Mutating an antibody Fv against a HesB/YadR/YfhF-family protein

The target was a bacterial HesB/YadR/YfhF-family protein, or possibly one domain of it. Its site combined a hydrophobic patch of helix and strand residues with a more polar strand surface, flanked by charges.

Target: MIITDEAKKILEEAFVSNDCDCLKATLQKSCCGTSLVFYLGKLEDGDEPVSINGISVLMEDDVRKRAESVTITVENGELAIHDDASSGCC

Starting Fv: VH: QVQLVQSGAEVKKPGASVKVSCKAFGYTFFGEYIHWVRQAPGQGLEWVGWIRLSYGKTNYAQKFQGRVTMTRDTSISTAYMELSRLRSDDTAVYYCARTTMFVPSAGIWGQGTMVTVSS VL: DIQMTQSPSSVSASVGDRVTIACRASESINELLNWYQQRPGKAPQLLIYAADQLKSGVPSRFSGSGSGTDFTLTINSLQPEDFATYYCQQYFINSTTFGGGTKLEIK

Backbone model:
């Protein structure tokens, strides 16, 4: 998983604005299979986040493996997710 | 601080169309979605659909396919919902609500627009 | 579409009571569930996101729990301002649905 420097800056601003301190990810079943869902949250005692470009990211092991090909970047001034393993069906 | 301000109440006859606006104040770099949610008098919340402001992509609830059109004008940060072939059971308050790619919960709602459909 | 079944449809309780509201999804939605409060004549307000994450500024007497298909909103020590209708909402990449609502009335 890659977070670009531009995406990092936007994420850090979003943490302040939303009173959050981490990026969370989960897998959700969809019409095309499974999809990654990212959302902001707060770390709790016992959480084991990974640091990616200085951003705390909390994921279960299976989610982490699925997210290996993901890049979080900025396109046209907005956050964008590139996921090479995505089917693109939905 | 992000705010959503909606257009005023509308009274329509059956068979007409209505177009409600939702103007966003404030800006984030997250890629915004505007959801439309309606509520008939005394009833629960019903999701109509969303539009992604940056790309104009839409997704409508099955019930509204073919009758609803969502558009936006990014130069004025405004989303629109148009509902055609109105019937009396379309009488409801129509809310817009904002989510983003990484904040998929609607913490920001418009004030609501009452649409009354009566003969 | 994912169906959200909310229960009870209404509850009557006294100030200081503990109230529990349930929400069930027709299929697993992991933790991707929000809780909203709606007072009469007002827009809904977000209370809890991601099943158990309290929105900033929401009183700590509100809590959420659950994962998968079964979710609960709890109000510990009900206050007069908590008279409202409460909605769960599943959110998904492409679509979302609301539960039918639970109207909370004071005795």
């Amino acid at each position: 998983m890659i977070i670009t420097d531009e995406a990092k800056k936007i994420l850090e601003e979003a943490f302040v604005s939303n009173d959050c301190d981490c990026l969370k990810a989960t897998l959700q079943k969809s019409c095309c299979g499974t999809s990654l869902v990212f959302y902001l949250g707060k770390l709790e005692d016992g959480d084991e986040p990974v640091s990616i470009n200085g951003i705390s990211v909390l994921m279960e092991d299976d989610v982490r493996k699925r997210a290996e090909s993901v890049t979080i970047t900025v396109e046209n001034g907005e956050l964008a997710i590139h996921d090479d393993a995505s089917s693109g069906c939905c | 601080q992000v705010q959503l301000v909606q257009s005023g109440a509308e009274v329509k006859k059956p068979g007409a169309s209505v177009k409600v606006s939702c103007k966003a104040f404030g800006y984030t770099f997250f890629g915004e979605y505007i959801h439309w949610v309606r509520q008939a008098p005394g009833q629960g919340l019903e999701w109509v659909g969303w539009i992604r402001l940056s790309y104009g992509k839409t997704n409508y609830a099955q019930k509204f396919q073919g009758r609803v059109t969502m558009t936006r004008d990014t130069s004025i940060s405004t989303a629109y919902m148009e509902l055609s072939r109105l019937r009396s059971d379309d009488t409801a308050v129509y809310y817009c609500a904002r989510t983003t790619m990484f904040v998929p919960s609607a913490g920001i709602w418009g004030q609501g627009t009452m649409v009354t459909v009566s003969s | 579409d994912i169906q959200m079944t909310q229960s009870p449809s209404s509850v009557s309780a006294s100030v200081g009571d503990r109230v529990t509201i349930a929400c069930r999804a027709s299929e697993s939605i992991n933790e991707l569930l929000n809780w909203y409060q709606q007072r009469p004549g007002k827009a809904p307000q977000l209370l809890i996101y991601a099943a158990d994450q309290l929105k900033s500024g929401v009183p700590s007497r509100f809590s959420g729990s659950g994962s998968g298909t079964d979710f609960t909103l709890t109000i510990n020590s009900l206050q007069p301002e908590d008279f409202a209708t409460y909605y769960c909402q599943q959110y998904f990449i492409n679509s979302t649905t609301f539960g039918g609502g639970t109207k909370l009335e004071i005795k």

All structures and binding effects here were inferred by computation, and none was measured. Binder residues carry H: or L: for the heavy or light chain, target residues have no prefix, and numbering is sequential along each chain.

At the start, H:Phe102 in CDR-H3 sat among Leu11, Leu23, Phe38, Leu40, Ile72, Leu79 and Ile81, while L:Leu32 in CDR-L1 lay across Thr26, Gln28, Val37 and Tyr39. Each mutant was compared with the parent sequence, meaning the best design up to that point.

Mutant 1. Introducing L:D52K gave an improvement in predicted binding. This CDR-L2 aspartate had sat near Glu44, whereas lysine only grazed it, so relief of charge repulsion was the likely benefit. L:Glu31 also gained a salt bridge to Lys24. This became the parent sequence.

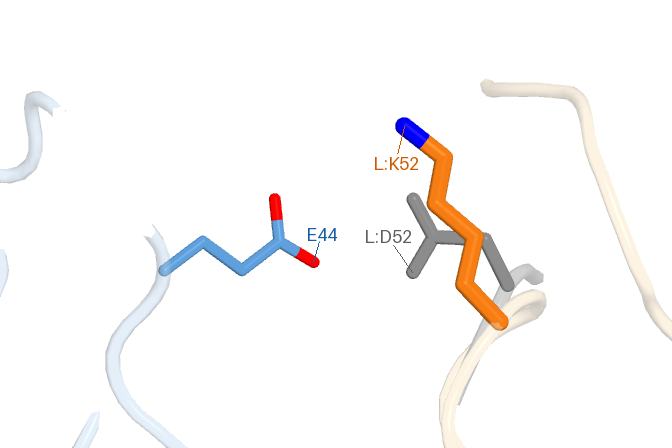
L:D52K beside Glu44, with the old side chain gray, the new one orange and target residues blue. In every panel, a dashed line is a polar contact in that particular model; the text goes by what most predictions agree on, which may be fewer bonds.

Mutant 2. In the L:N94E variant, modelled binding was about as strong as in the parent sequence. The CDR-L3 asparagine had made no consistent contact, and glutamate merely brushed Ser30, Cys31 and Cys90. The mutation was set aside.

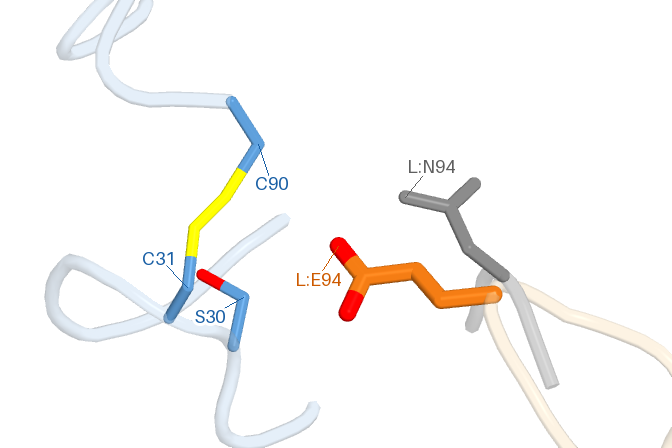
L:N94E with Ser30, Cys31 and Cys90.

Mutant 3. As a result of H:S54G, L:L32E and L:Q53L, computed affinity fell sharply. In the parent sequence, H:Ser54 had hydrogen-bonded to Glu78, L:Leu32 had rested against Tyr39, and L:Gln53 had hydrogen-bonded to Glu44. The mutant could not be placed reliably on the target. Putting a charge at a packing position was one plausible cause.

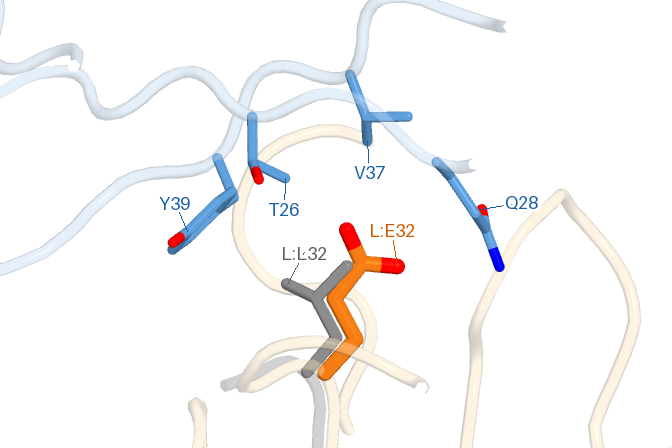
L:L32E laid onto the earlier pose, with Thr26, Gln28, Val37 and Tyr39.

Mutant 4. In a word, the prediction for H:P104D was neutral. The CDR-H3 proline had skimmed Tyr39, and aspartate only skimmed Phe38, Tyr39 and Leu40. The pose shifted, with H:Arg98 replacing H:Arg52 as the salt-bridge partner of Glu78, so gains may have offset losses. The parent sequence stayed.

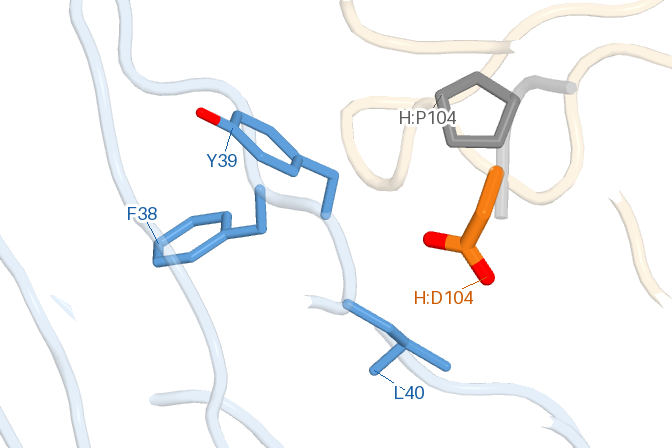
H:P104D with Phe38, Tyr39 and Leu40.

Mutant 5. With H:S54T, H:M101E and L:I93W, the binder's predicted hold loosened. H:Thr54 kept the hydrogen bond to Glu78, and H:Glu101 lay against Ile81 where methionine had met Leu79. L:Trp93 reached Lys29 and Ser30 but gave up isoleucine's packing and backbone hydrogen bond with Gln28. That loss may have mattered, although no mutation was isolated.

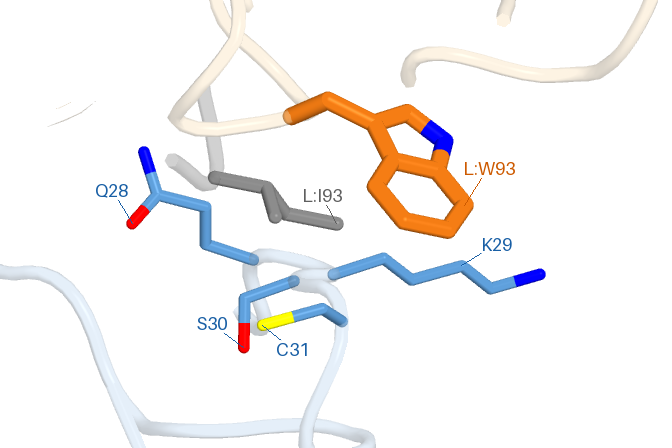
L:I93W with Gln28, Lys29, Ser30 and Cys31, the old binder laid onto the new pose.

Mutant 6. Introducing L:Q53E brought a decline in expected binding. Glutamine had hydrogen-bonded to Glu44, and in this pose glutamate put a negative charge near it instead, probably turning attraction into repulsion.

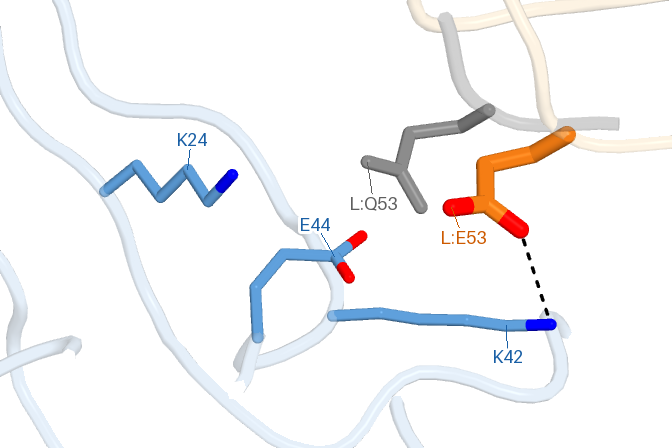
L:Q53E with Lys24, Lys42 and Glu44.

Mutant 7. In the variant carrying L:E31D, L:Y49V and L:Q53D, modelled binding was weaker than in the parent sequence. The shorter L:Asp31 kept its hydrogen bond to Tyr39 but lost the Lys24 salt bridge, and framework residue L:Val49 lost tyrosine's contact with Cys20. L:Asp53 picked up Lys24 but sat near Glu44, which may have cancelled the benefit.

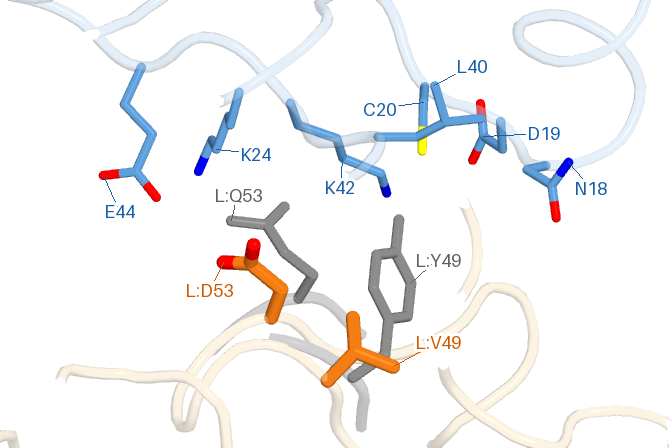
L:Q53D and L:Y49V with nearby residues including Cys20, Lys24 and Glu44.

Mutant 8. As a result of L:N30P, L:Y49R and L:K52E, predicted affinity decreased. L:Pro30 added Gln28 to its Thr26 contact, and L:Arg49 traded Cys20 for a hydrogen bond to the Asn18 backbone. L:Glu52 put an acid back beside Glu44, making it my main suspect given mutant 1.

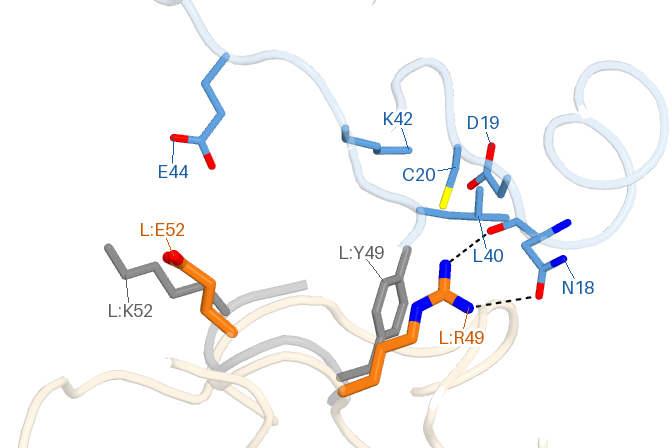
L:Y49R and L:K52E with nearby residues including Asn18, Cys20 and Glu44.

Mutant 9. Summed up in a word, the computed result for L:F92L with L:I93L was worse. L:Leu92 still leaned on Gln28, but L:Leu93 lost isoleucine's packing and backbone hydrogen bond there. As in mutant 5, the beta-branched isoleucine may have positioned CDR-L3 better.

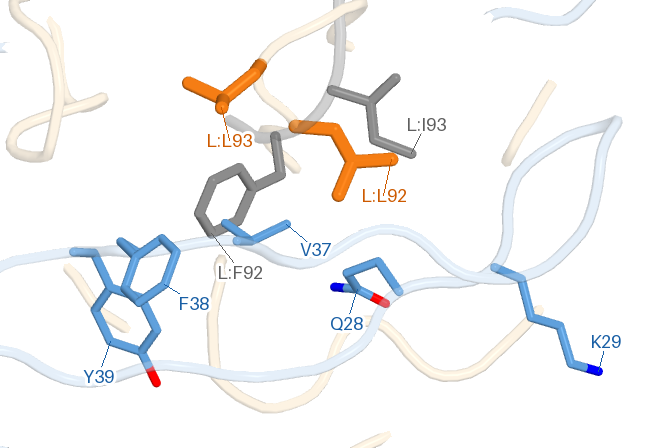
L:I93L and L:F92L with Gln28, Lys29, Val37, Phe38 and Tyr39.

Mutant 10. With H:R52S, H:Y55E and L:Y49H, the modelled hold was essentially unchanged. Glu78 lost its salt bridge to H:Arg52 and its faint contact with H:Tyr55, while L:His49 only grazed Cys20 and Leu40. Either the old contacts contributed little or new ones, such as H:Met101 against Ala80 and Ile81, compensated. None of the three was kept.

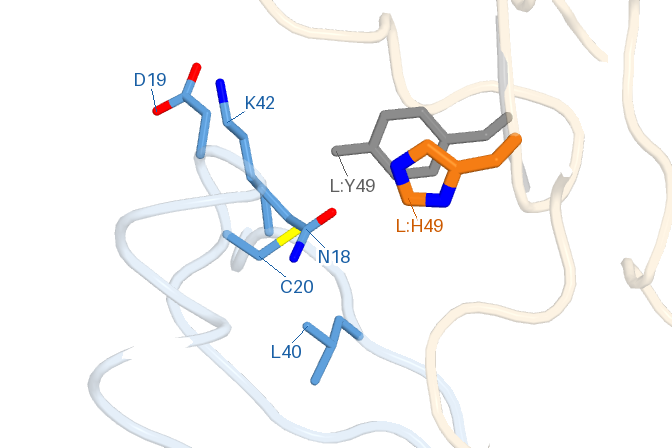
L:Y49H with nearby residues including Cys20 and Leu40.

Mutant 11. Introducing L:F92Q produced no real shift in predicted binding. Glutamine lay against Gln28 as phenylalanine had, suggesting that the aromatic ring was dispensable. The parent sequence stayed.

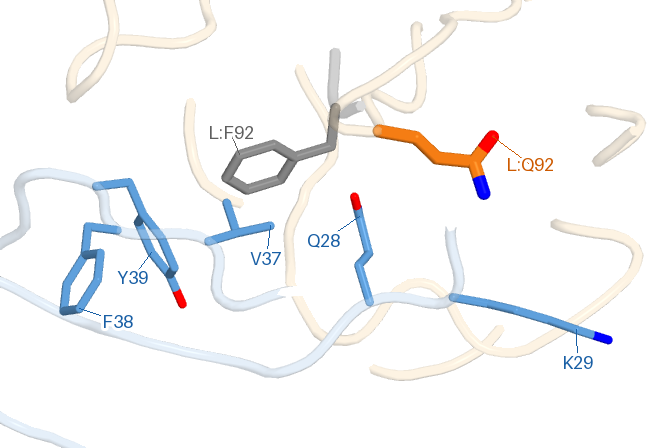
L:F92Q with Gln28, Lys29, Val37, Phe38 and Tyr39.

Mutant 12. In the variant combining L:Q53E, L:F92N and L:N94E, computed binding was stronger than in the parent sequence. L:Glu53 gave up glutamine's bond to Glu44, formed a salt bridge with Lys24, settled against Tyr39 and Gly41, and hydrogen-bonded to the Lys42 backbone. L:Asn92 stayed on Gln28, while L:Glu94 engaged Ser30 and Cys31, bonding to the latter's backbone. H:Phe29 also gained a backbone hydrogen bond with Leu79.

Alone, L:Q53E had hurt and L:N94E had been neutral, so their effects apparently depended on context, perhaps through a differently seated Fv. All three mutations were carried forward.

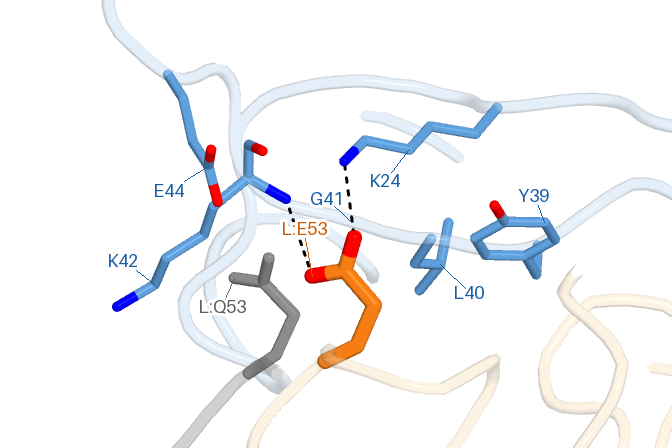
L:Q53E with Lys24, Tyr39, Leu40, Gly41, Lys42 and Glu44.

Mutant 13. As a result of L:E53W, expected affinity decreased. Tryptophan rested on Lys42 and Glu44 but lost the Lys24 salt bridge and the hydrogen bond to the Lys42 backbone. Bulk seemed a poor substitute for those polar interactions.

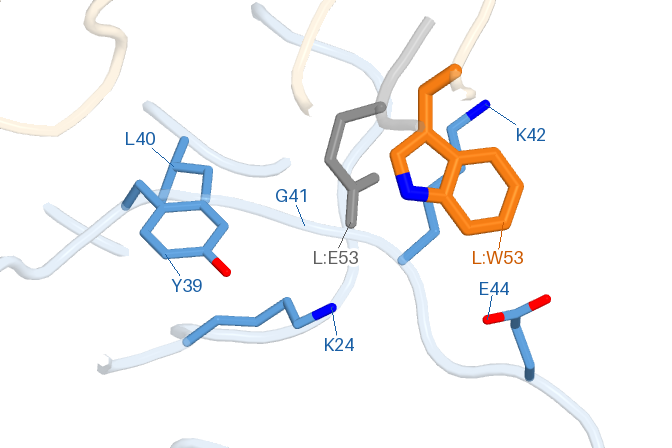
L:E53W with nearby residues including Lys24, Lys42 and Glu44.

Mutant 14. If I had to sum up the prediction for L:L32F, it'd be far worse. Phenylalanine kept leucine's contacts with Thr26, Gln28 and Val37 and added Tyr39, but L:Glu53 came off Tyr39 and L:Lys52 lost a salt bridge to Glu44. The ring may have pushed CDR-L2 away, though the contacts hardly explained so large a drop.

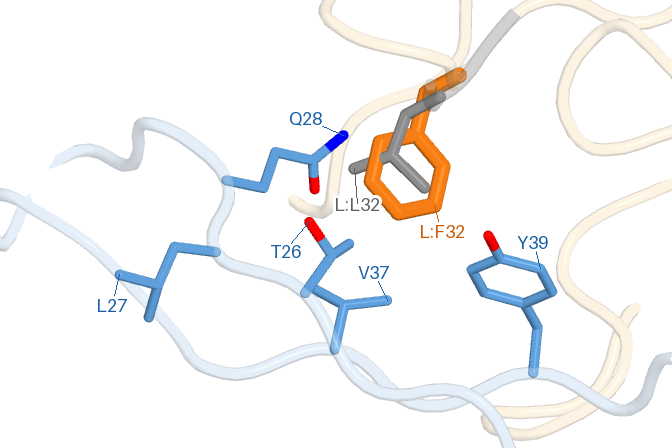
L:L32F with Thr26, Leu27, Gln28, Val37 and Tyr39.

Mutant 15. With H:S105G and L:Y91F, the predicted hold tightened. Neither H:Ser105 nor its replacement consistently touched the target, and L:Phe91 kept tyrosine's backbone hydrogen bond to Gln28. The contacts did not explain the gain, which could not be assigned to either mutation. Both entered the parent sequence.

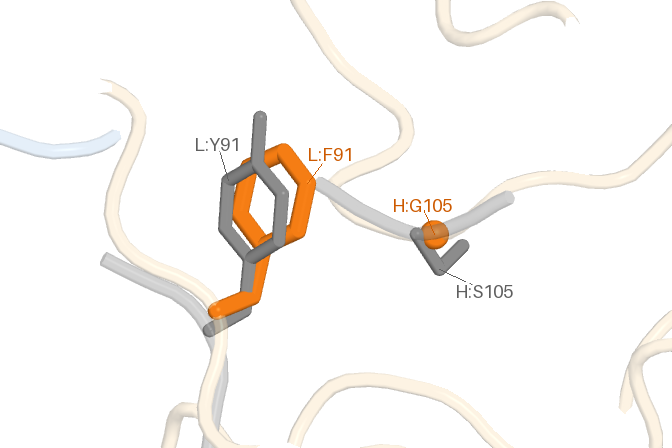
L:Y91F and H:S105G, with no target residue close enough to draw.

Mutant 16. Introducing H:F29P and H:M101E left modelled binding about where it was. H:Pro29 preserved both the Ile10 contact and the backbone bond with Leu79, while H:Glu101 kept Ile81 but lost Leu79. Neither original side chain looked essential, and neither mutation was kept.

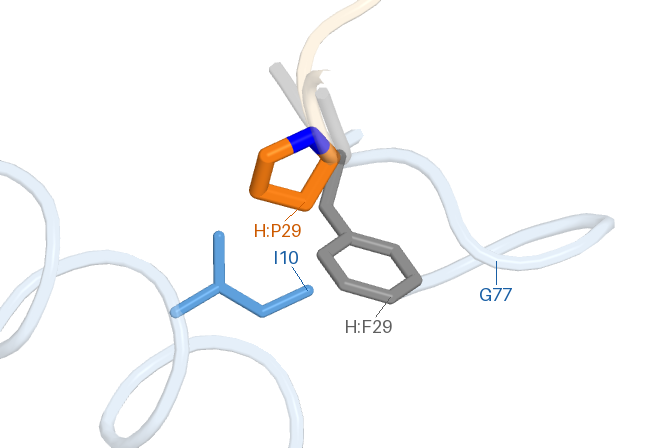
H:F29P with Ile10 and Gly77.

Mutant 17. In the variant with H:F29Y, H:V103P and L:L32R, predicted binding was far weaker than in the parent sequence. Previously, H:Phe29 had met Ile10 and Leu79, H:Val103 had brushed Asn18 and Leu40, and L:Leu32 had covered Thr26, Gln28 and Val37. No trustworthy complex emerged for comparison. Mutants 3 and 14 pointed to the lost leucine, but proline could also have distorted CDR-H3.

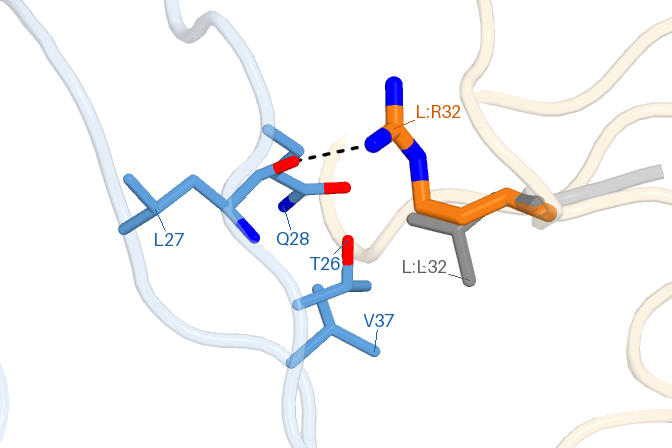
L:L32R with Thr26, Leu27, Gln28 and Val37.

The best design overall was mutant 15, predicted to bind far better than the start. It carried H:S105G, L:D52K, L:Q53E, L:Y91F, L:F92N and L:N94E.

Final Fv: VH: QVQLVQSGAEVKKPGASVKVSCKAFGYTFFGEYIHWVRQAPGQGLEWVGWIRLSYGKTNYAQKFQGRVTMTRDTSISTAYMELSRLRSDDTAVYYCARTTMFVPGAGIWGQGTMVTVSS VL: DIQMTQSPSSVSASVGDRVTIACRASESINELLNWYQQRPGKAPQLLIYAAKELKSGVPSRFSGSGSGTDFTLTINSLQPEDFATYYCQQFNIESTTFGGGTKLEIK

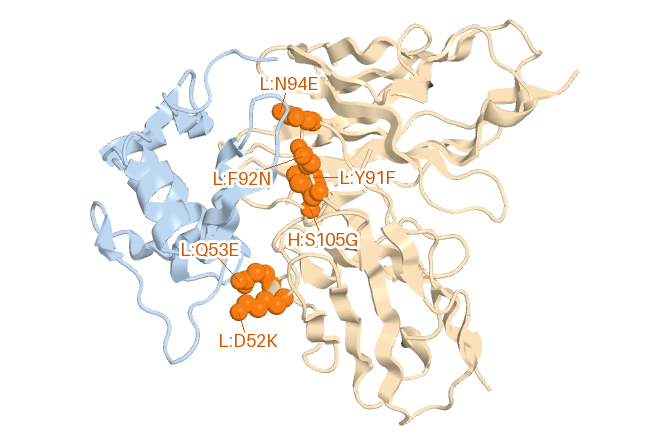
The final complex, with the target pale blue, the binder pale orange and side chains differing from the start as orange spheres.

The predictions favored a hydrophobic core with carefully placed polar groups around it. H:Phe102 filled the hydrophobic patch and paired with the Leu40 backbone, although it was never mutated, so its importance was inferred from contacts alone. On the strand surface, they favored medium-sized aliphatic side chains, L:Leu32 and L:Ile93. L:Asn92 occupied a more tolerant position, as did H:Phe29 and H:Met101.

Around that core, they favored a positive L:Lys52 facing Glu44, plus L:Glu53 reaching Lys24 and L:Glu94 reaching Cys31, the two acids in combination with L:Asn92. H:Gly105 and L:Phe91 were favored as a pair, for unclear reasons. They argued against leaving an acid beside Glu44, swapping L:Glu53 for a bulky aromatic and replacing L:Ile93. Above all, every mutant with a charge or a ring in place of L:Leu32 was predicted to bind far worse.